# Mutations in a minibinder against an ArsR-type helix-turn-helix protein

A phenylalanine on a target helix lies amid the site studied here, a hydrophobic surface with polar and charged edges. The target was a bacterial HTH arsR-type domain-containing protein, and the starting design was a 90-residue minibinder that met it with two helices. All structures and outcomes were computed rather than measured.

Target sequence: MSDQFEELLRLNTATFHALGDTARQDILLLLEKHKQLNVTEIAEHSPLSRPAVSHHLKILREAGIVSTIKQGTKRYYYVSIESNIDLLKKLINEIEACIK

Starting design: SKEEEEKKKLLFSFIEAAAYVVRALDRLDKKRKENGHDNGSLEEFKELVLEFVEAFSKFLKEKGLDYKGFDPKEILEAFKKIFSEKFKKK

The predicted pose of the binder on its target:
């Protein structure tokens, strides 16, 4: 098992943990439906407080699942899971290579 | 060795995380269908997690891994049970 394989395991574990929370799942569905939202808008569609929404968005952003764009004085979030998809594909390829 | 045990713990942590995320993605998929949207990066990610489960189960079988109460067949069956009703794979 290579060091690269271990790193892929760690990175994908972080992705999976970020997605394993129902509050974060609900936030992702809102972002997917509305394209992009700021913290206030997410809280308006959610039972979560604004600090709780901000906390969950930080976790999702650190895992690479959402990205931000600044428009004026407000910061908007959107789903950007493409790099996580690529990391998982790489992990699958490494596992399949080890099987052969 | 101590390094081998650490790698086993990493693999086990990853498997547990994968099981939780597959369950979460199934919940997301149900809510997405209620909204009339079937496509997206989240669905692609879900399908890749399923491919991982298949690949990882083969990996465990090929290596004959017996990690202290860690039975590859039991873990594979746990994954299958959690998601067999939802995935209709055959």
């Amino acid at each position: 098992m290579s060091d690269q394989f271990e790193e892929l395991l760690r990175l994908n574990t972080a992705t999976f943990h970020a997605l394993g929370d129902t509050a974060r799942q609900d936030i992702l569905l809102l972002l997917e439906k509305h394209k992009q939202l700021n913290v206030t808008e997410i809280a308006e569609h959610s039972p979560l407080s604004r600090p709780a929404v901000s906390h969950h968005l930080k976790i999702l952003r650190e895992a690479g699942i959402v990205s931000t764009i600044k428009q004026g004085t407000k910061r908007y979030y959107y789903v950007s899971i493409e790099s996580n998809i690529d990391l998982l594909k790489k992990l699958i390829n490494e596992i399949e290579a080890c099987i052969k | 060795s101590k390094e081998e045990e650490e790698k086993k713990k990493l693999l086990f942590s990853f498997i547990e995380a994968a099981a939780y995320v597959v369950r979460a993605l199934d919940r997301l998929d149900k809510k997405r269908k209620e909204n009339g949207h079937d496509n997206g990066s989240l669905e692609e990610f879900k399908e890749l997690v399923l491919e991982f489960v298949e690949a990882f189960s083969k990996f465990l079988k090929e290596k004959g891994l017996d990690y202290k109460g860690f039975d590859p067949k039991e873990i594979l069956e746990a994954f299958k049970k959690i998601f067999s009703e939802k995935f209709k794979k055959k």

Each design was made from, and compared with, the working design, meaning the best so far. Mutations refer to the binder.

## Ala24Met

Ala24, in helix 1, grazed target Gln25. With methionine in place, predicted binding was about the same, and the mutation was not kept. The longer side chain packed against target Leu19 and Gln25, suggesting spare room but little to gain from filling it.

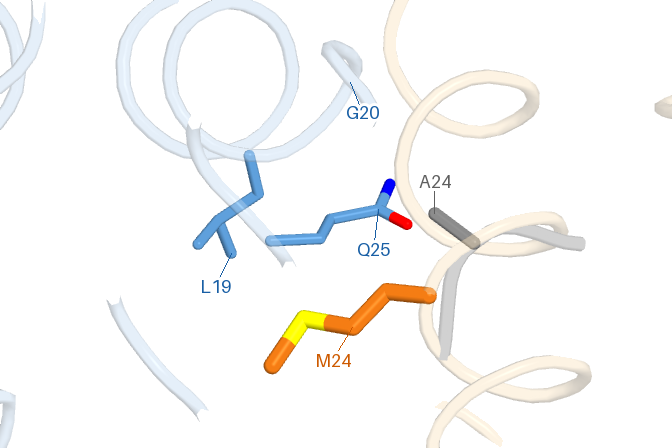
Ala24Met beside Leu19, Gly20 and Gln25, with the old side chain gray, the new one orange and target residues blue. These views use one predicted model apiece and draw its polar contacts as dashes; only those that persist from model to model count as bonds in the text.

## Arg27Leu + Gly40Ala

Arg27, in helix 1, lay against target Thr22, hydrogen-bonded to Gln25 and formed a salt bridge with Asp26. Loop residue Gly40 brushed target Glu32. The pair was a large downgrade to predicted binding and was dropped. No reliable complex emerged. Leucine cannot make arginine's polar bonds, although losing a flexible loop glycine may also have mattered.

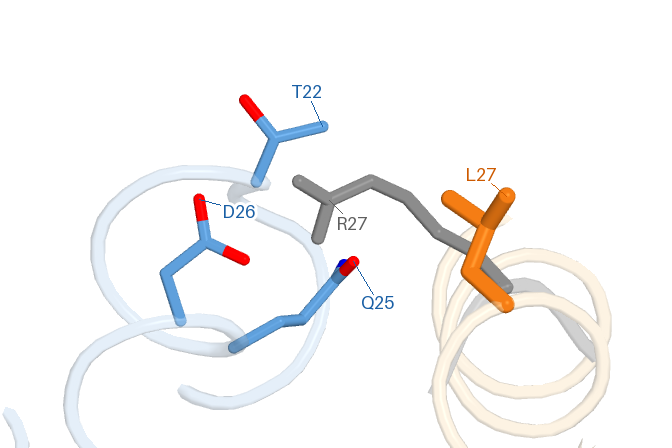
Arg27Leu with target Thr22, Gln25 and Asp26.

## Lys7Gln

Lys7, early in helix 1, touched target Met1 and formed a salt bridge with Glu6. Given glutamine, expected binding was essentially unaltered, and lysine stayed. Gln7 still touched Met1 and hydrogen-bonded to Glu6, so the charge appeared dispensable.

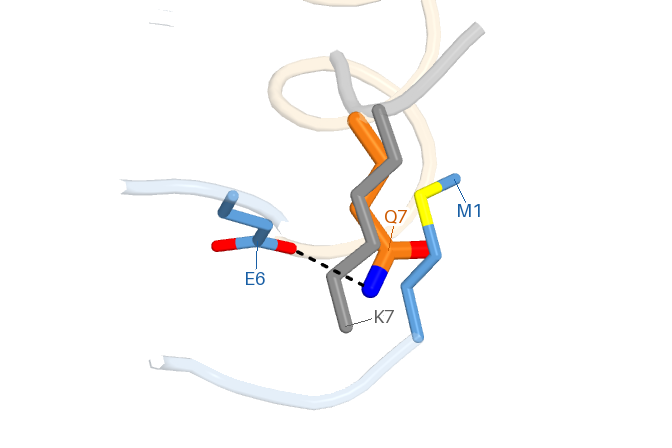
Lys7Gln with target Met1 and Glu6.

## Asn39Asp + Glu44Asp + Phe56Lys + Phe59Ile

Loop residue Asn39 skimmed target Glu32. In helix 2, Glu44 contacted target Ile85 and paired with Lys89, Phe56 grazed Ile95, and Phe59 rested on Ile99. With these mutations, the binder was predicted to bind far worse, and they were discarded. Its placement became uncertain. A lysine facing hydrophobic surface or a shortened acid at position 44 could have contributed, but neither was tested alone.

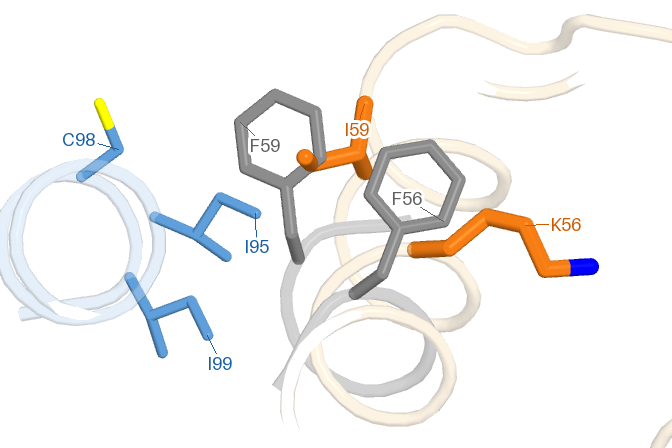
Phe59Ile and Phe56Lys, laid onto the earlier design's pose, near target Ile95, Cys98 and Ile99.

## Arg27Thr + Arg32Lys + Phe45Asn + Glu62Asp

Arg27 and Arg32 formed salt bridges with target Asp26 and Glu32, respectively. In helix 2, Phe45 occupied a pocket of target Thr15, Phe16, Leu19, Ile81, Asn84, Ile85 and Leu88, while Glu62 touched Ile99. The set was a severe computed downgrade and was rejected. No dependable pose was found. A small polar asparagine would suit that largely hydrophobic pocket poorly, though the other mutations could share the blame.

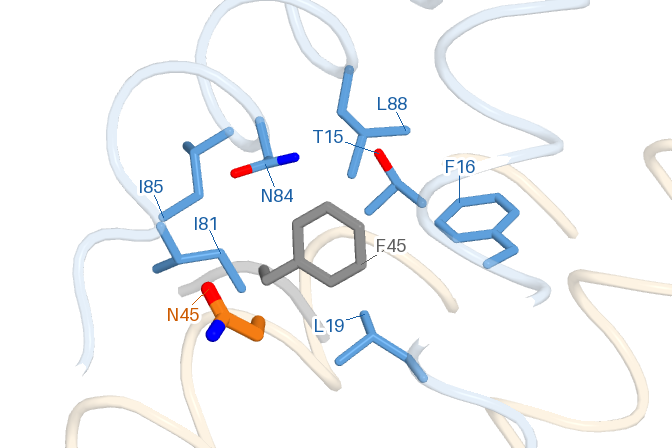
Phe45Asn amid target Thr15, Phe16, Leu19, Ile81, Asn84, Ile85 and Leu88.

## Lys7Glu + Leu11Tyr + Ser13Pro + Phe45His

In helix 1, Lys7 paired with target Glu6, Leu11 packed against Leu9, and Ser13 brushed Thr13. Phe45 filled its pocket. Given all four mutations, expected binding was greatly diminished, and none was retained. The binder had no trustworthy placement. Possible causes included proline disrupting the helix, glutamate facing another acid, and a more polar ring in the pocket.

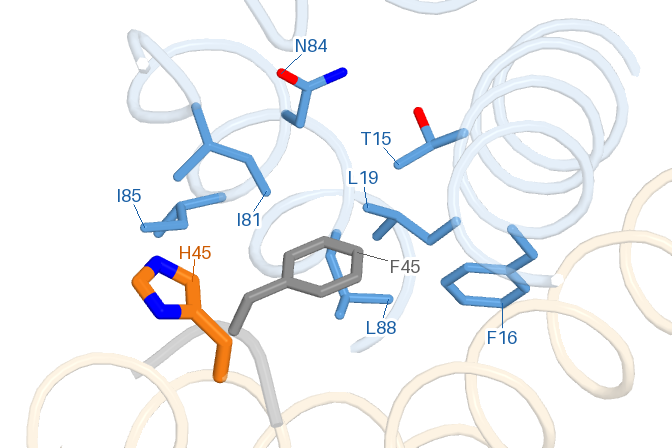
Phe45His, laid onto the earlier design's pose, among target residues including Phe16, Leu19, Ile85 and Leu88.

## Phe45Tyr

Phe45 bridged the target's Phe16 helix and its Ile85 helix. With tyrosine in place, the binder was predicted to bind better, and this became the working design. Tyr45 kept the same neighbors, and binder Phe52 gained contact with target Leu88. Preserving the large ring probably preserved the fit, but no hydrogen bond appeared to explain a benefit from the hydroxyl.

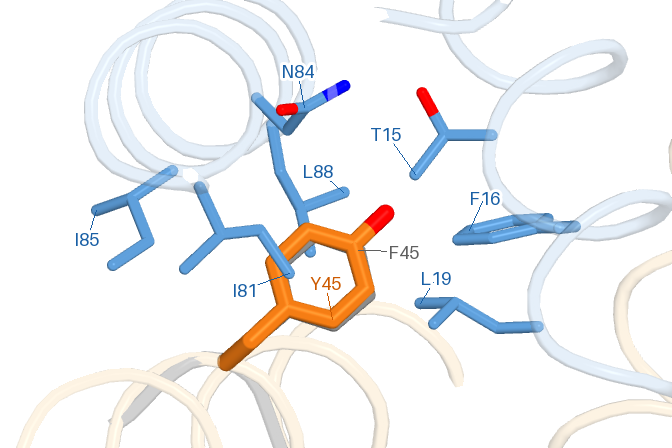
Phe45Tyr amid target Thr15, Phe16, Leu19, Ile81, Asn84, Ile85 and Leu88.

## Leu42Gly

Leu42, near the start of helix 2, packed against target Leu28 and Glu32. Glycine was a downgrade to modelled binding and was not adopted. Gly42 only grazed target Ile81, and binder Glu51 lost contact with Ile92. Removing the side chain probably cost both packing and helix stability.

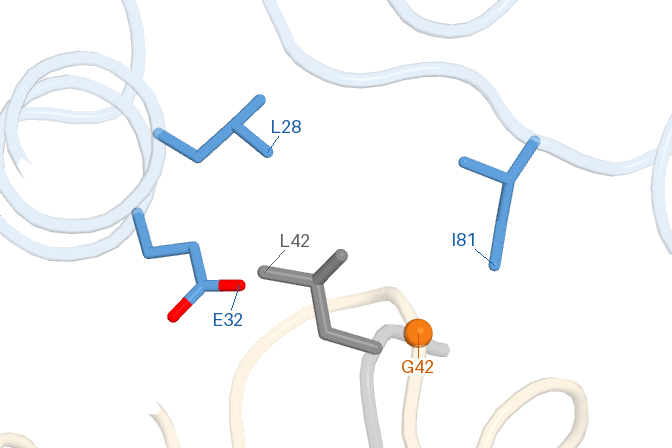
Leu42Gly with target Leu28, Glu32 and Ile81.

## Phe14Met + Ala17Tyr + Ala24Tyr + Lys63Trp

In helix 1, Phe14 contacted target Leu9, Thr13, Phe16 and Leu91; Ala17 met Thr13, Phe16 and His17; and Ala24 met Gly20 and Gln25. Lys63, in helix 2, hydrogen-bonded to the backbone of target Cys98. Given these mutations, expected binding was diminished, and they were set aside. Met14 made only glancing contacts, the tyrosines gained no partners, and Trp63 traded the hydrogen bond for contact with target Met1. Binder Val21 lost target Leu19, perhaps because added bulk held helix 1 away.

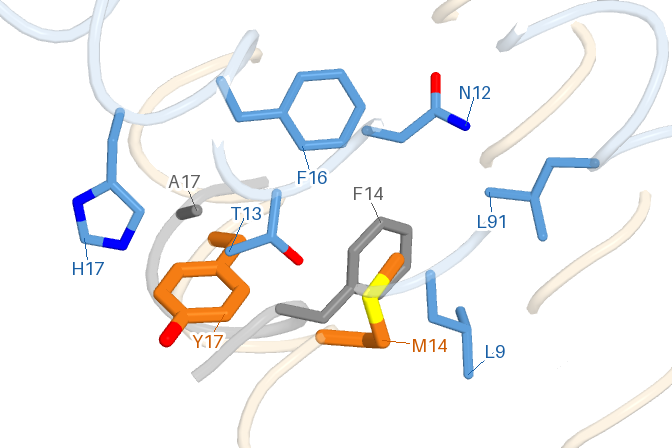
Phe14Met and Ala17Tyr near target Leu9, Thr13, Phe16, His17 and Leu91.

## Glu51His

Glu51, in helix 2, lay against target Ile92 and near the like-charged Glu96. With histidine in place, the binder was predicted to bind far worse, so glutamate stayed. His51 kept the Ile92 contact and hydrogen-bonded to Glu96. These seemingly favorable contacts did not explain the result.

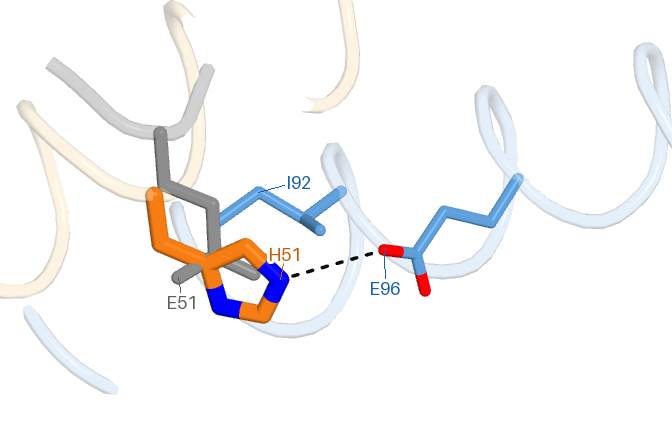
Glu51His with target Ile92 and Glu96.

## Val21Ala + Phe59Leu

Val21, in helix 1, packed against target Phe16 and Leu19, and Phe59 against Ile95, Cys98 and Ile99. The pair was an upgrade to predicted binding and joined the working design. Ala21 retained Phe16, and Leu59 retained both isoleucines. Binder Ala24 reached target Leu19 and binder Leu42 reached Ile81, while Glu51 left Ile92. Smaller side chains may have let the helices settle closer, though neither mutation could be credited alone.

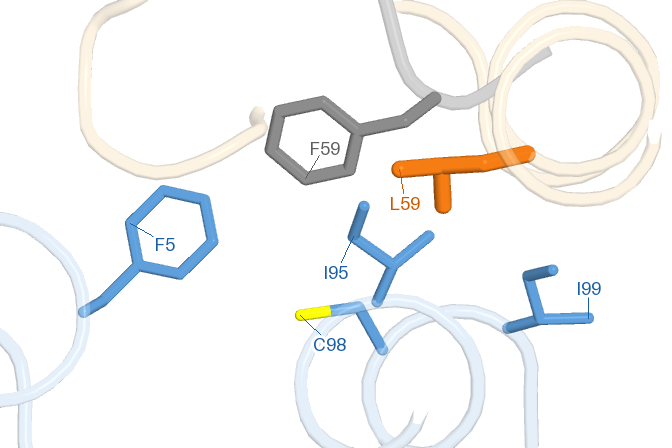
Phe59Leu near target Phe5, Ile95, Cys98 and Ile99.

## Leu10Met + Phe14Ala + Ala24Gly + Lys68Glu

In helix 1, Leu10 contacted target Glu6, Leu9 and Arg10; Phe14 covered Leu9, Asn12, Phe16 and Leu91; and Ala24 met Leu19 and Gln25. Loop residue Lys68 skimmed target Met1. Given these mutations, expected binding improved, and all were carried forward. Each position lost contacts: Met10 kept Glu6 and Leu9, Ala14 kept only Leu9, Gly24 merely brushed its neighbors, and Glu68 had no stable partner. However, binder Val49 gained target Phe16, and binder Phe52 gained Leu9 and Phe16. Helix 2 may have taken over space vacated by Phe14, although that mutation was not isolated.

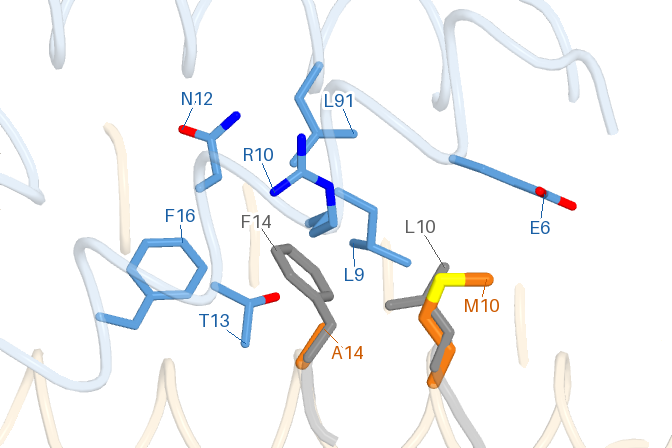
Phe14Ala and Leu10Met near target Glu6, Leu9, Arg10, Phe16 and Leu91.

## Lys7Leu + Leu11Met

Lys7 paired with target Glu6, and Leu11 now rested on Met1. With both mutations in place, predicted binding was about the same, and neither was kept. Leu7 packed against target Met1, Phe5 and Glu6, while Met11 grazed Met1 and Leu9. As with Lys7Gln, the salt bridge seemed replaceable.

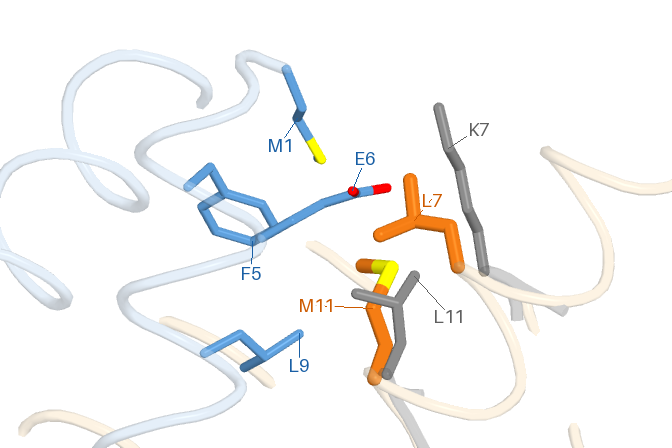
Lys7Leu and Leu11Met with target Met1, Phe5, Glu6 and Leu9.

## Glu6Lys + Leu42Val

Binder Glu6, in helix 1, had no lasting target contact, while Leu42 touched target Glu32 and Ile81. The pair was roughly neutral for modelled binding and was not adopted. Lys6 likewise found no partner, and Val42 held only Ile81. Helix 1 lost contacts near its start and gained others farther along. Unlike glycine, valine apparently supplied enough hydrophobic bulk.

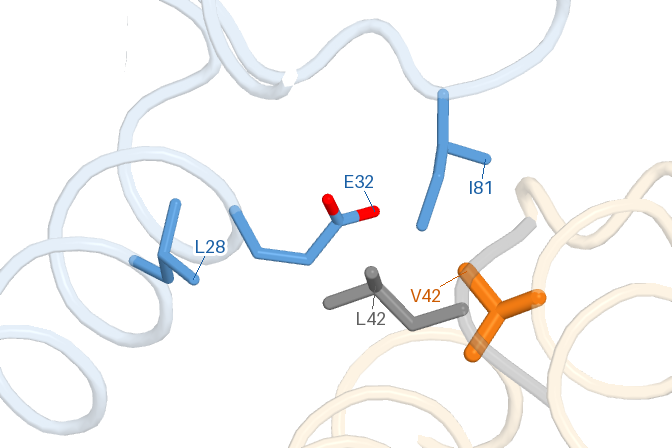
Leu42Val with target Leu28, Glu32 and Ile81.

## Arg27Lys + Arg32Tyr

Arg27 engaged target Thr22, Gln25 and Asp26, and Arg32, late in helix 1, paired with target Glu32. Given these mutations, expected binding was diminished, and both arginines stayed. Lys27 made no persistent contact, while Tyr32 lay against target Leu29, Glu32 and Lys33. The new packing probably failed to repay the lost salt bridges.

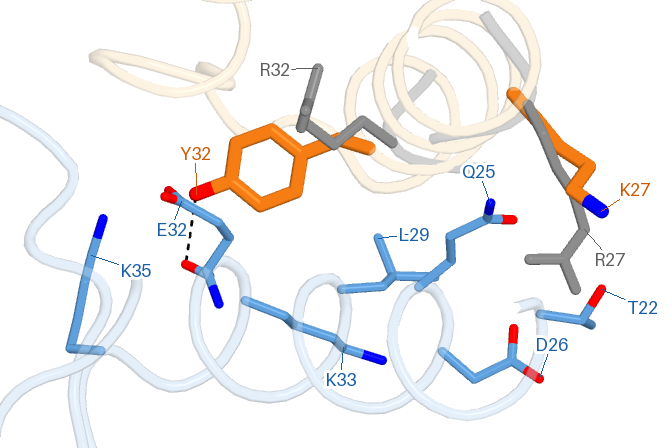
Arg32Tyr and Arg27Lys near target Thr22, Gln25, Asp26, Leu29, Glu32 and Lys33.

## Ala55Leu

Ala55, in helix 2, packed against target Ile95. With leucine in place, predicted binding was essentially unchanged, and alanine stayed. Leu55 met target Glu96 instead, and binder Glu51 regained Ile92 but approached Glu96. The extra bulk seemingly found no useful hydrophobic partner.

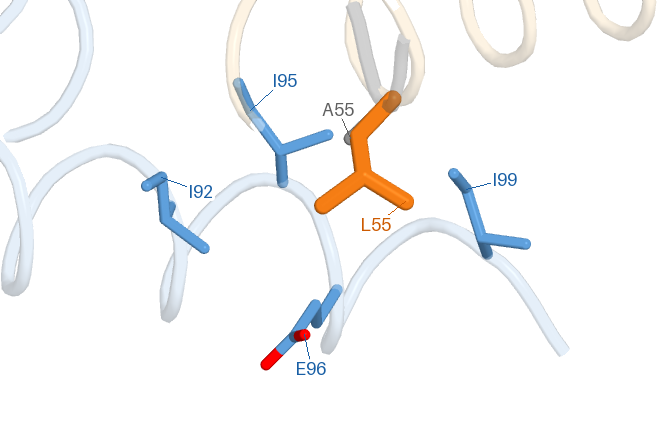
Ala55Leu near target Ile92, Ile95, Glu96 and Ile99.

## Phe52Arg

Phe52, midway along helix 2, nestled among target Leu9, Phe16, Leu88, Leu91, Ile92 and Ile95. Arginine was a large downgrade to predicted binding and was rejected. No credible complex remained, probably because a charge had replaced a ring in wholly hydrophobic surroundings.

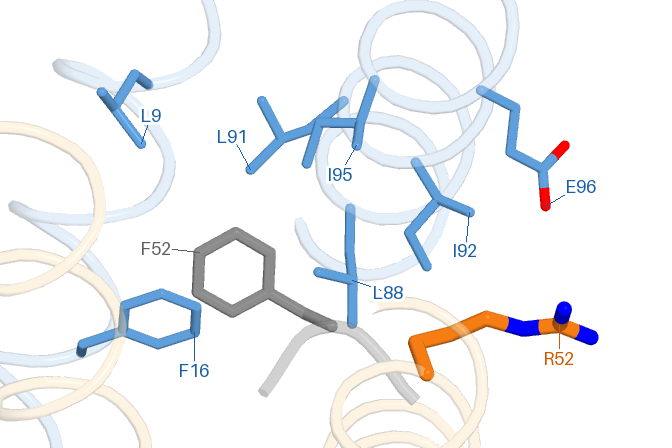
Phe52Arg among target Leu9, Phe16, Leu88, Leu91, Ile92 and Ile95, with Glu96 also drawn.

## The final design and what the target favored

The best design overall carried Leu10Met + Phe14Ala + Val21Ala + Ala24Gly + Phe45Tyr + Phe59Leu + Lys68Glu. Its interface was confidently modelled, and it was predicted to bind far better than the starting design.

Final sequence: SKEEEEKKKMLFSAIEAAAYAVRGLDRLDKKRKENGHDNGSLEEYKELVLEFVEAFSKLLKEKGLDYEGFDPKEILEAFKKIFSEKFKKK

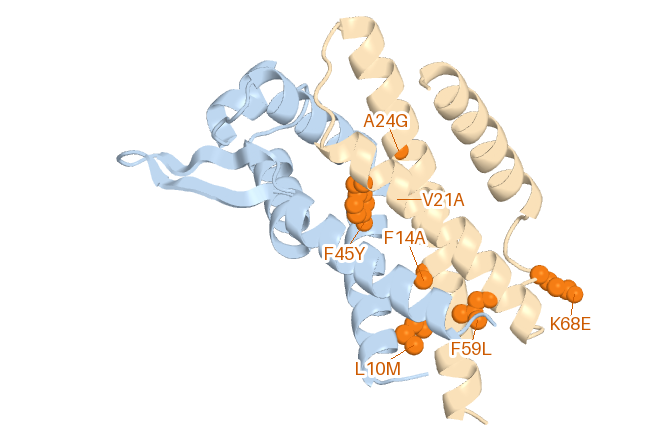
The final complex, with the target pale blue, the binder pale orange and side chains differing from the start as orange spheres.

The predictions favored two aromatic anchors on binder helix 2, Tyr45 and Phe52, both touching target Phe16 and Leu88. Binder Leu48, Val49, Phe56 and Leu59 extended this hydrophobic face, and position 42 accepted leucine or valine. On helix 1, the favored combination had small residues at 14, 17, 21 and 24, with Arg27 and Arg32 facing target Asp26 and Glu32. Position 7 tolerated glutamine or leucine.

The predictions argued against arginine at 52, glycine at 42 and histidine at 51. Less certainly, since the mutations came in groups, they also disfavored asparagine or histidine at 45, replacing Arg27, and crowding helix 1 with large rings.